The binder covers a patch of bacterial ribose-5-phosphate isomerase B where a helix runs beside the edge of a beta strand, with a tryptophan-bearing loop nearby. The binder, a 70-residue miniprotein, pairs a strand of its own with that edge and rests two helices on the neighboring surface. Every structure and outcome described here is a model's prediction, and none comes from an experiment.

Target sequence: MKKIAFGCDHVGFILKHEIVAHLVERGVEVIDKGTWSSERTDYPHYASQVALAVAGGEVDGGILICGTGVGISIAANKFAGIRAVVCSEPYSAQLSRQHNDTNVLAFGSRVVGLELAKMIVDAWLGAQYEGGRHQQRVEAITAIEQRRN

Starting binder: QRPRPKKNYTYQGTVKEQMNYLKFLKEKVKNIEDEDTVDQKLYYRAEEMLEEIAEKEGDEEALEYLRTFQ

Backbone model:
């Protein structure tokens, strides 16, 4: 992935800034959807901004941070075409890309420290969807999403 | 000469939101002597972007804030 939309609530702001710096230094293009200070905000807004950017093809994928990553991931998964995953370690982040074609990574600033967050992000960005035998299950997830309408 | 701003970073905040982020970045870099750091380059990028939107919108408070940075 070369182009990333990034979002967080106020709890995730400091960690988001540090990960943005990490990505920018590595040549990743970052579209920062906010927030941009530690002033209290509501995470569903930022989940929506990132999800729309990913689903609309503005970016290759998204990264979201809140206190645990859980709520912001749930909000993103309400958008058609989004496969968001919460990861607190790099193995599931890598496999989520390889096997499940995840397009949004989430984690919690109260759960992971900066160096672990870098490992999670690097593992997720550096992995590629394998397709093949996994595609059938990904399509089944899409079918569930479409039936909700 | 100061390092070039990091062009691979973009954000779409309002003028007020961009001013808040620039204040945060100024605090991060105020004691850094090596201007070839990512934080310093992000600071210059944020300064560039705030100037562009403040001029486009005619926001005199933001333009005045940028002048007091120097």
């Amino acid at each position: 992935m070369k182009k990333i939309a990034f979002g967080c609530d106020h709890v995730g702001f400091i960690l988001k800034h540090e990960i943005v710096a990490h990505l920018v230094e590595r040549g990743v293009e970052v579209i920062d959807k906010g927030t941009w200070s530690s002033e209290r905000t509501d995470y569903p807004h930022y989940a929506s901004q990132v999800a729309l950017a990913v689903a609309g093809g503005e970016v290759d994928g998204g990264i979201l941070i809140c206190g645990t990553g859980v709520g912001i991931s749930i909000a993103a998964n309400k958008f058609a075409g989004i496969r968001a995953v919460v990861c607190s370690e790099p193995y599931s982040a890598q496999l989520s890309r390889q096997h499940n074609d995840t397009n949004v990574l989430a984690f919690g600033s109260r759960v992971v420290g900066l160096e672990l967050a870098k490992m999670i992000v690097d593992a997720w960005l550096g992995a590629q969807y394998e397709g093949g035998r996994h595609q059938q299950r990904v399509e089944a997830i899409t079918a569930i999403e479409q039936r909700r309408n | 000469q100061r390092p070039r701003p990091k062009k691979n970073y973009t954000y779409q905040g309002t003028v007020k939101e961009q001013m808040n982020y620039l204040k945060f970045l100024k605090e991060k870099v105020k004691n850094i002597e090596d201007e070839d750091t990512v934080d310093q380059k992000l600071y210059y990028r944020a300064e560039e972007m705030l100037e562009e939107i403040a001029e486009k919108e005619g926001d005199e408070e933001a333009l005045e804030y940028l002048r007091t940075f120097q």

Each round applies mutations to the template, meaning the best binder so far. Target residues are always labelled as such, and all other residues belong to the binder.

## Round 1: Thr10Val/Gln12Asn

Thr10, on the binder's strand, makes backbone hydrogen bonds with target Val30 and Asp32. Gln12, in the following loop, hydrogen-bonds to target Lys33. On this prediction, Thr10Val/Gln12Asn would make binding about the same, so the template stays. Val10 keeps the strand pairing and adds contact with target Ile31, while the shorter Asn12 loses its hydrogen bond and only grazes target Asp32 and Trp36. The effects may cancel, or both may be small.

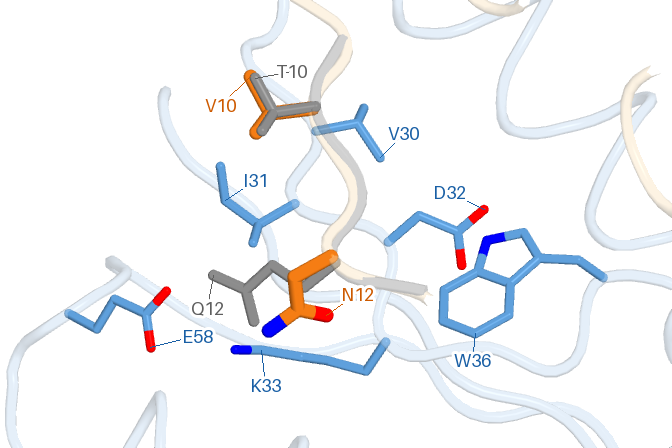
Thr10Val/Gln12Asn near target Val30, Ile31, Asp32, Lys33 and Trp36, with old side chains gray, new ones orange and target residues blue. In every panel, a dashed line is a polar contact in that particular model; the discussion ignores those that don't recur across predictions.

## Round 2: Phe24Ala

Phe24, on the first helix, rests against target Phe13, Ile14 and His17. Phe24Ala leaves a far weaker binder in the prediction and is dropped. Ala24 has no steady contact with the target, probably because a methyl group cannot reach the largely nonpolar surface that the ring covers.

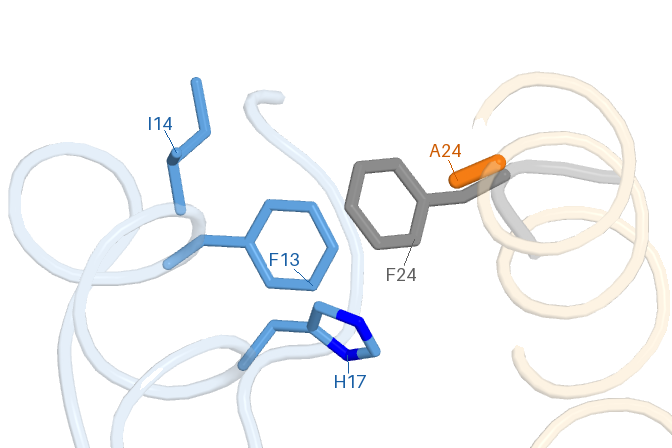
Phe24Ala with target Phe13, Ile14 and His17.

## Round 3: Tyr11Leu

Tyr11 extends from the strand to touch target Asp32 and Trp36. The binder carrying Tyr11Leu is predicted to outperform the template in binding, and becomes the new template. Leu11 keeps only the contact with target Trp36. A compact aliphatic side chain may fit beside the tryptophan more comfortably than a broad ring, even though it touches less.

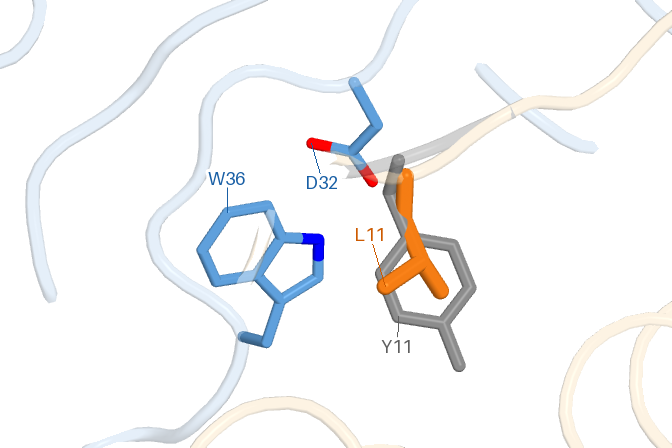
Tyr11Leu beside target Asp32 and Trp36.

## Round 4: Glu17Arg/Lys28His

On the first helix, Glu17 lies against target Trp36 and Lys28 forms a salt bridge with target Glu18. After Glu17Arg/Lys28His, the binder is expected to show a large loss in affinity, and neither mutation is kept. The variant cannot be placed reliably on the target, so its contacts are unknown. Histidine, short and mostly neutral, is usually a poor substitute in a salt bridge, but either mutation could be responsible.

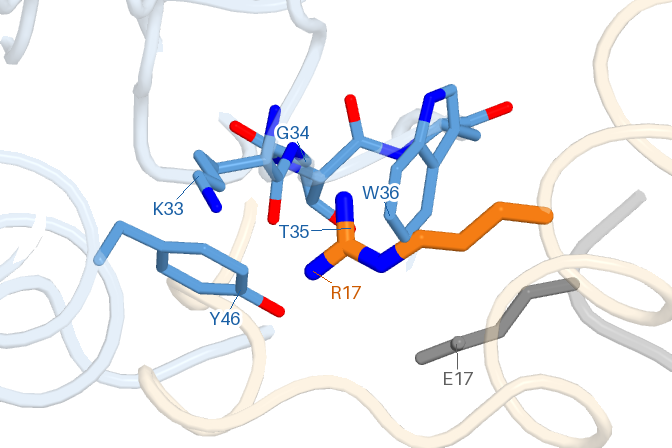
Glu17Arg, with the variant laid onto the template's pose, near target Lys33, Thr35, Trp36 and Tyr46.

## Round 5: Leu42Arg

Leu42, on the second helix, sits against target Ala21 and Val24. Introducing Leu42Arg is predicted to lower binding sharply, so leucine stays. Arg42 touches target Val20 and hydrogen-bonds to target His17, including its backbone, while Asp39 loses its own bond to that histidine. Burying a charge on a nonpolar surface probably costs more than the new bonds repay.

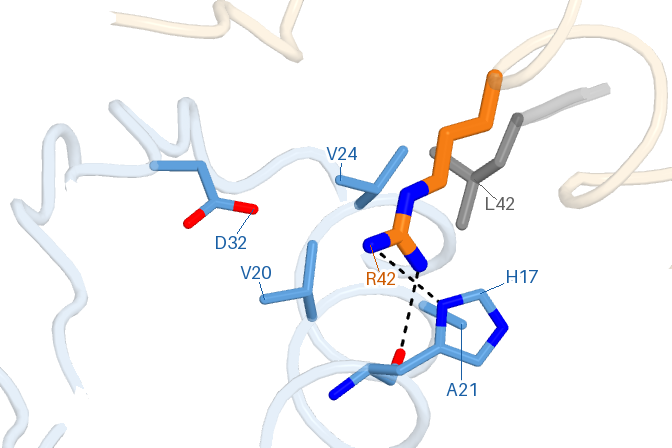
Leu42Arg among target His17, Val20, Ala21 and Val24.

## Round 6: Thr10Leu/Phe24Gln

Thr10 pairs with the target strand, and Phe24 covers target Phe13, Ile14 and His17. On this prediction, Thr10Leu/Phe24Gln would make binding weaker, and the template is unchanged. Leu10 keeps the pairing and reaches target Ile31. Gln24 still touches target Phe13, but trades the ring's other partners for target Ser37 and a hydrogen bond to the backbone of target Trp36. Losing the ring is a plausible cause, given round 2, although the pair does not isolate it.

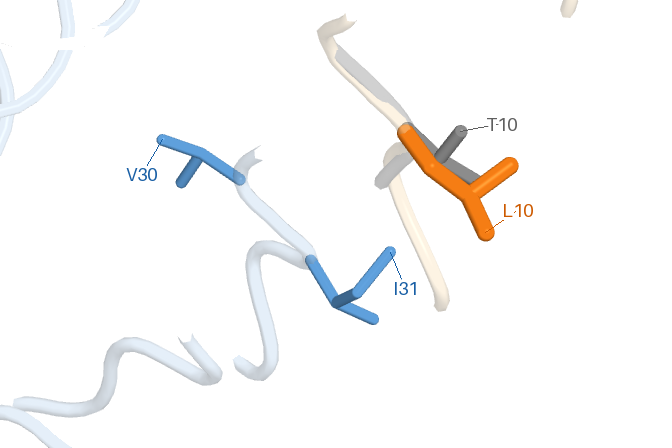
Thr10Leu beside target Val30 and Ile31.

## Round 7: Tyr21Phe

Tyr21, on the first helix, contacts target Phe13 and Trp36 and hydrogen-bonds to target His17. Tyr21Phe leaves an about equally good binder in the model, so tyrosine is retained. Phe21 keeps the aromatic contacts without the hydrogen bond, suggesting that the hydroxyl adds little. Such groups must give up bonds to water on entering an interface.

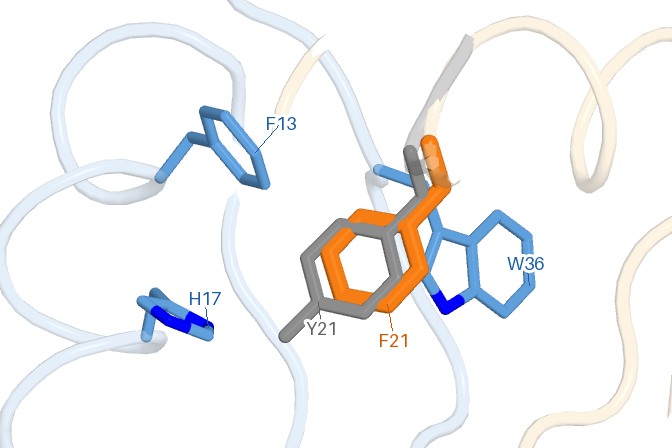
Tyr21Phe with target Phe13, His17 and Trp36.

## Round 8: Phe24Met

Here a flexible, nonpolar chain replaces the ring that meets target Phe13, Ile14 and His17. The binder carrying Phe24Met underperforms the template in predicted binding and is set aside. Met24 touches only target Phe13, and Asp39 loses its hydrogen bond to target His17. Hydrophobicity alone seems insufficient here, and the breadth of a ring probably matters.

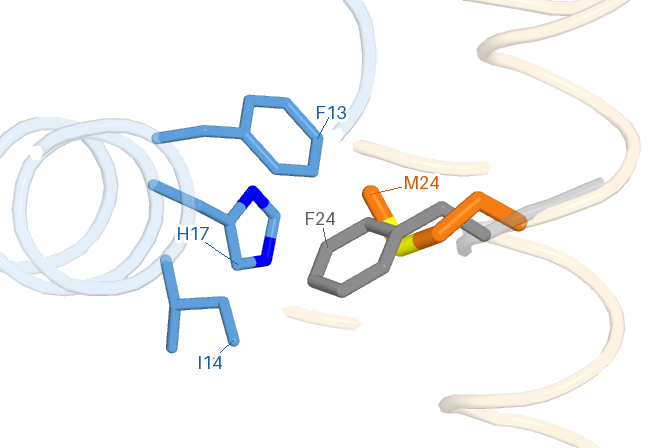
Phe24Met near target Phe13, Ile14 and His17.

## Round 9: Leu11Arg

Leu11 leans on target Trp36 from the binder's strand. After Leu11Arg, the binder shows a large loss in computed affinity, so leucine remains. Arg11 touches target Asp32 and Trp36 but forms no salt bridge with the aspartate. Tyr21 loses contact with target Trp36, and Val38 with target Glu25, while Lys6 and Glu17 gain polar contacts. The long, charged side chain may disturb the packing around the tryptophan.

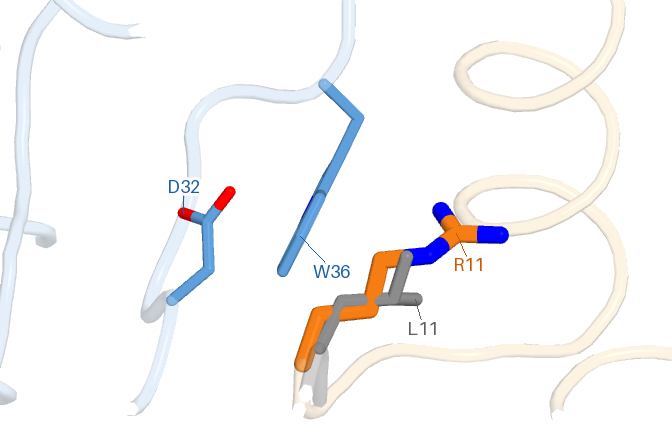
Leu11Arg beside target Asp32 and Trp36.

## Round 10: Lys6Ala

Lys6, in the loop before the strand, touches target Val24 in the starting design but has no steady contact in the current template. Introducing Lys6Ala is predicted to raise binding, and it joins Tyr11Leu in the template. Ala6 only brushes target Val24, while Val38 gains contact with that residue and Asn8 loses contact with target Glu29. Removing a long, charged chain may help the second helix settle, though these small shifts do not clearly explain the gain.

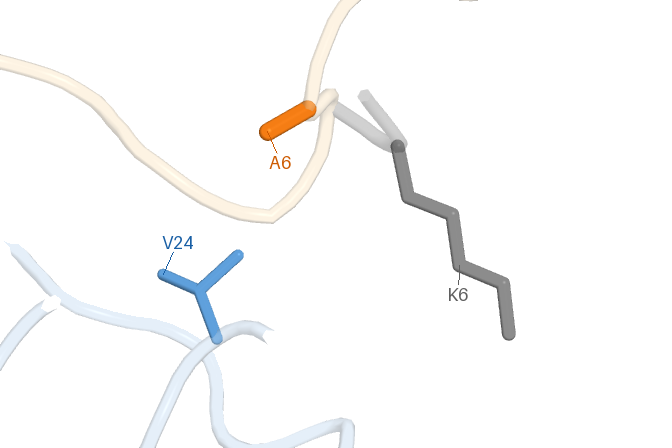
Lys6Ala near target Val24.

## Round 11: Thr10Asn/Phe24Tyr

Thr10 bonds through its backbone to target Val30 and Asp32, and Phe24 meets target Phe13, Ile14 and His17. On this prediction, Thr10Asn/Phe24Tyr would make binding little different, and the pair is not adopted. Asn10 preserves the backbone bonds, and Tyr24 stays against target Phe13 and His17. Lys28 also gains contact with that histidine. The result fits a preference for an aromatic ring at position 24.

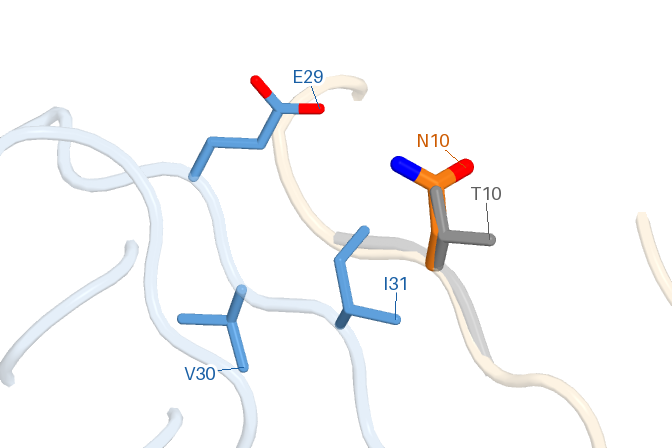
Thr10Asn alongside target Glu29, Val30 and Ile31.

## Round 12: Ile53Lys

Ile53 lies on the second helix and makes no lasting contact with the target. Ile53Lys leaves a binder of about equal predicted strength, and the template stands. Lys53 does not engage the target either, which probably explains why a charge is tolerated here.

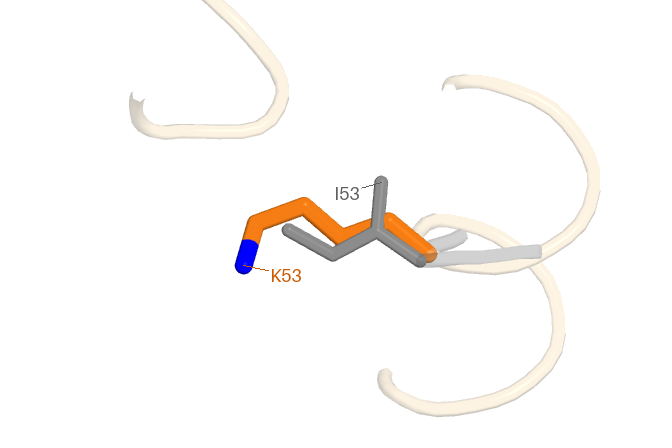
Ile53Lys, with no target residue close enough to be drawn.

## Round 13: Leu11Phe

This mutation puts a ring where Leu11 touches target Trp36. The binder carrying Leu11Phe is predicted to underperform the template, so it is not carried forward. Phe11 still touches the tryptophan, so the contacts alone do not explain the loss. With both tyrosine and phenylalanine trailing leucine, the likely difficulty is the ring's bulk or shape.

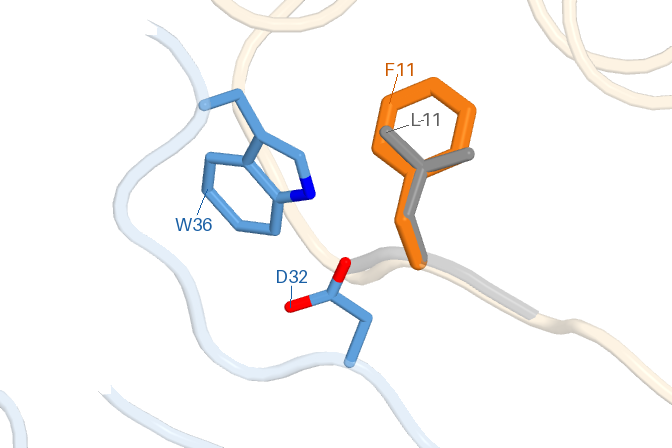
Leu11Phe with target Asp32 and Trp36.

## Round 14: Tyr9Arg

Tyr9 reaches from the strand across target Val20, Val24 and Val30, and both touches and hydrogen-bonds to target Asp32. After Tyr9Arg, the binder is expected to show a steep loss in affinity, and tyrosine stays. The model finds no trustworthy bound arrangement from which to read contacts. A reasonable inference is that the cluster of valines is a poor home for a charge.

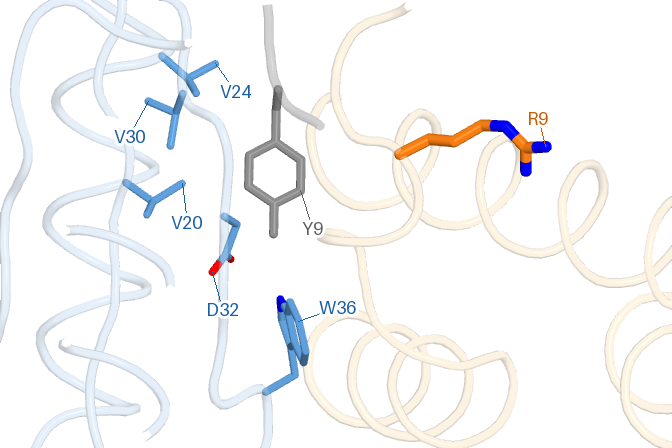
Tyr9Arg, with the variant laid onto the template's pose, among target Val20, Val24, Val30 and Asp32.

## Round 15: Thr10Tyr/Glu17Ile

Thr10 takes part in the strand pairing, while Glu17 contacts target Trp36. Introducing Thr10Tyr/Glu17Ile is predicted to lower binding greatly, and both mutations are discarded. The variant's placement is too uncertain to assign contacts. Glu17 is also replaced in round 4, which hints that it matters, and beta-branched isoleucine is less at home in a helix. Neither round tests the position alone, however.

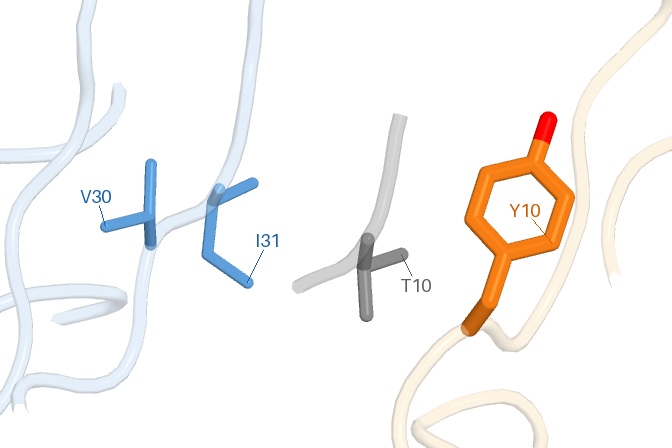
Thr10Tyr, with the variant laid onto the template's pose, beside target Val30 and Ile31.

## Round 16: Tyr9Leu/Thr10Arg

Tyr9 covers the target's valine cluster and bonds to target Asp32, next to the backbone pairing at Thr10. On this prediction, Tyr9Leu/Thr10Arg would make no real difference to binding, so the template holds. Leu9 keeps only target Val20 and Val30, while Arg10 preserves the pairing and touches target Ile31. Leu11 and Lys28 also gain contacts, and Val38 loses target Val24. Neighboring side chains on a strand point opposite ways, which may explain why arginine is tolerated at position 10 but not at 9.

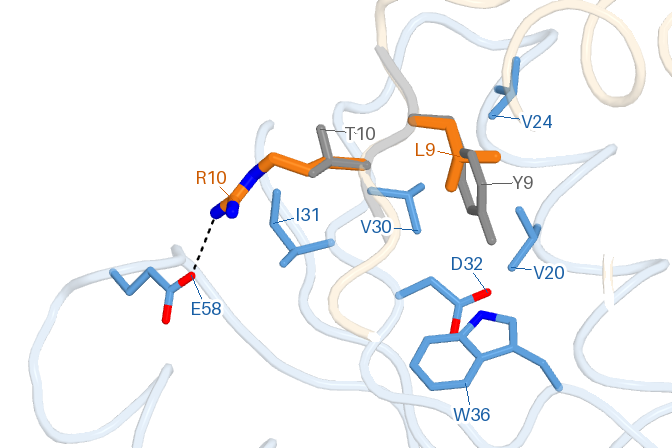
Tyr9Leu/Thr10Arg with target Val20, Val24, Val30, Ile31 and Asp32.

## Round 17: Ala46Val/Phe69Leu

Ala46, on the second helix, and Phe69, on the third, have no steady target contacts. Ala46Val/Phe69Leu leaves a stronger binder in the prediction, and both mutations enter the template. Neither new side chain engages the target, so the contacts offer no explanation. Better packing within the binder is possible, but neither mutation can be credited alone.

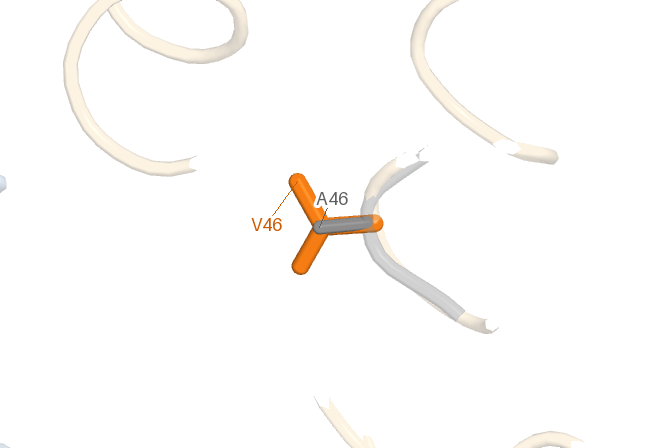
Ala46Val, with no target residue near enough to appear.

## Round 18: Leu11Val

This mutation shortens Leu11, which rests on target Trp36. The binder carrying Leu11Val roughly matches the template in modelled binding, and leucine is kept. Val11 maintains the tryptophan contact, supporting the idea that this position suits a compact aliphatic side chain.

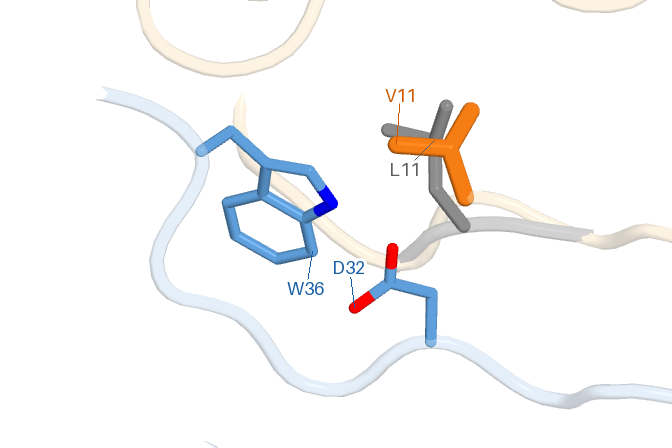
Leu11Val beside target Asp32 and Trp36.

## Round 19: Tyr9Phe

Tyr9 lies against target Val20, Val24, Val30 and Asp32, with a hydrogen bond to the aspartate. After Tyr9Phe, the binder shows near parity with the template in predicted affinity, and the template is unchanged. Phe9 retains the packing and loses only the hydrogen bond. Nonpolar coverage therefore appears to be this position's main contribution.

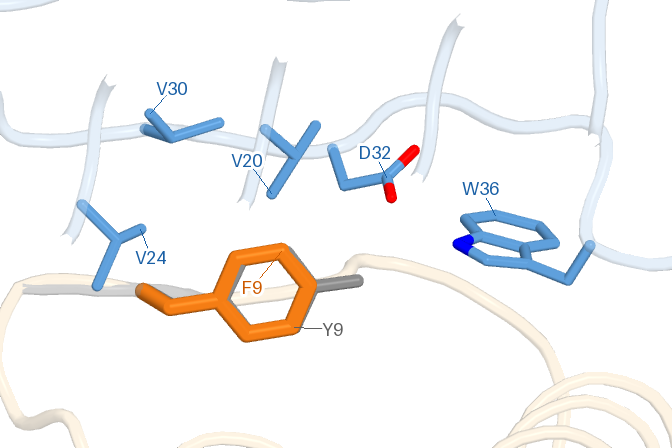
Tyr9Phe among target Val20, Val24, Val30 and Asp32.

## The best design and what the target favors

The best design is the template from round 17, which carries Lys6Ala/Tyr11Leu/Ala46Val/Phe69Leu and is predicted to bind far better than the starting binder.

Final binder: QRPRPAKNYTLQGTVKEQMNYLKFLKEKVKNIEDEDTVDQKLYYRVEEMLEEIAEKEGDEEALEYLRTLQ

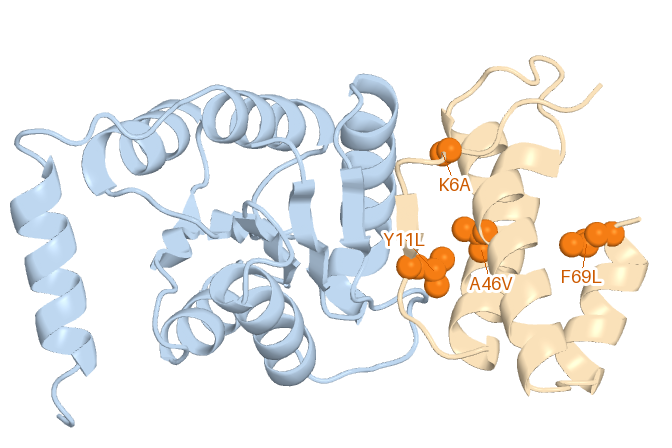
The whole final complex, with the target pale blue, the binder pale orange and the side chains that differ from the start as orange spheres.

The predictions favor a binder that pairs with the target's strand edge and covers the nonpolar surface beside it. In the confidently modelled final interface, Asn8, Thr10 and Gln12 make backbone hydrogen bonds to target Val30 and Asp32. Position 10 keeps this pairing with varied side chains, although all are tested alongside other mutations.

Position 9 favors tyrosine or phenylalanine over the target's valines, with leucine tolerated in a paired change. Position 11 favors leucine or valine against target Trp36. On the first helix, either tyrosine or phenylalanine serves at position 21, and position 24 favors an aromatic ring against target Phe13 and His17. On the second, nonpolar Val38 and Leu42 cover the area around target Ala21. Glu17, Lys28 and Asp39, which meet target Trp36, Glu18 and His17 respectively, are prudent to keep, though none is tested alone. Outside these main contacts, the predictions favor alanine at position 6 and the Val46/Leu69 pair.

The changes to avoid, on these predictions, are arginine at positions 9, 11 or 42, an aromatic ring at 11, and removal of the ring at 24. A nonpolar side chain of suitable shape appears to matter more on this surface than an extra side-chain hydrogen bond.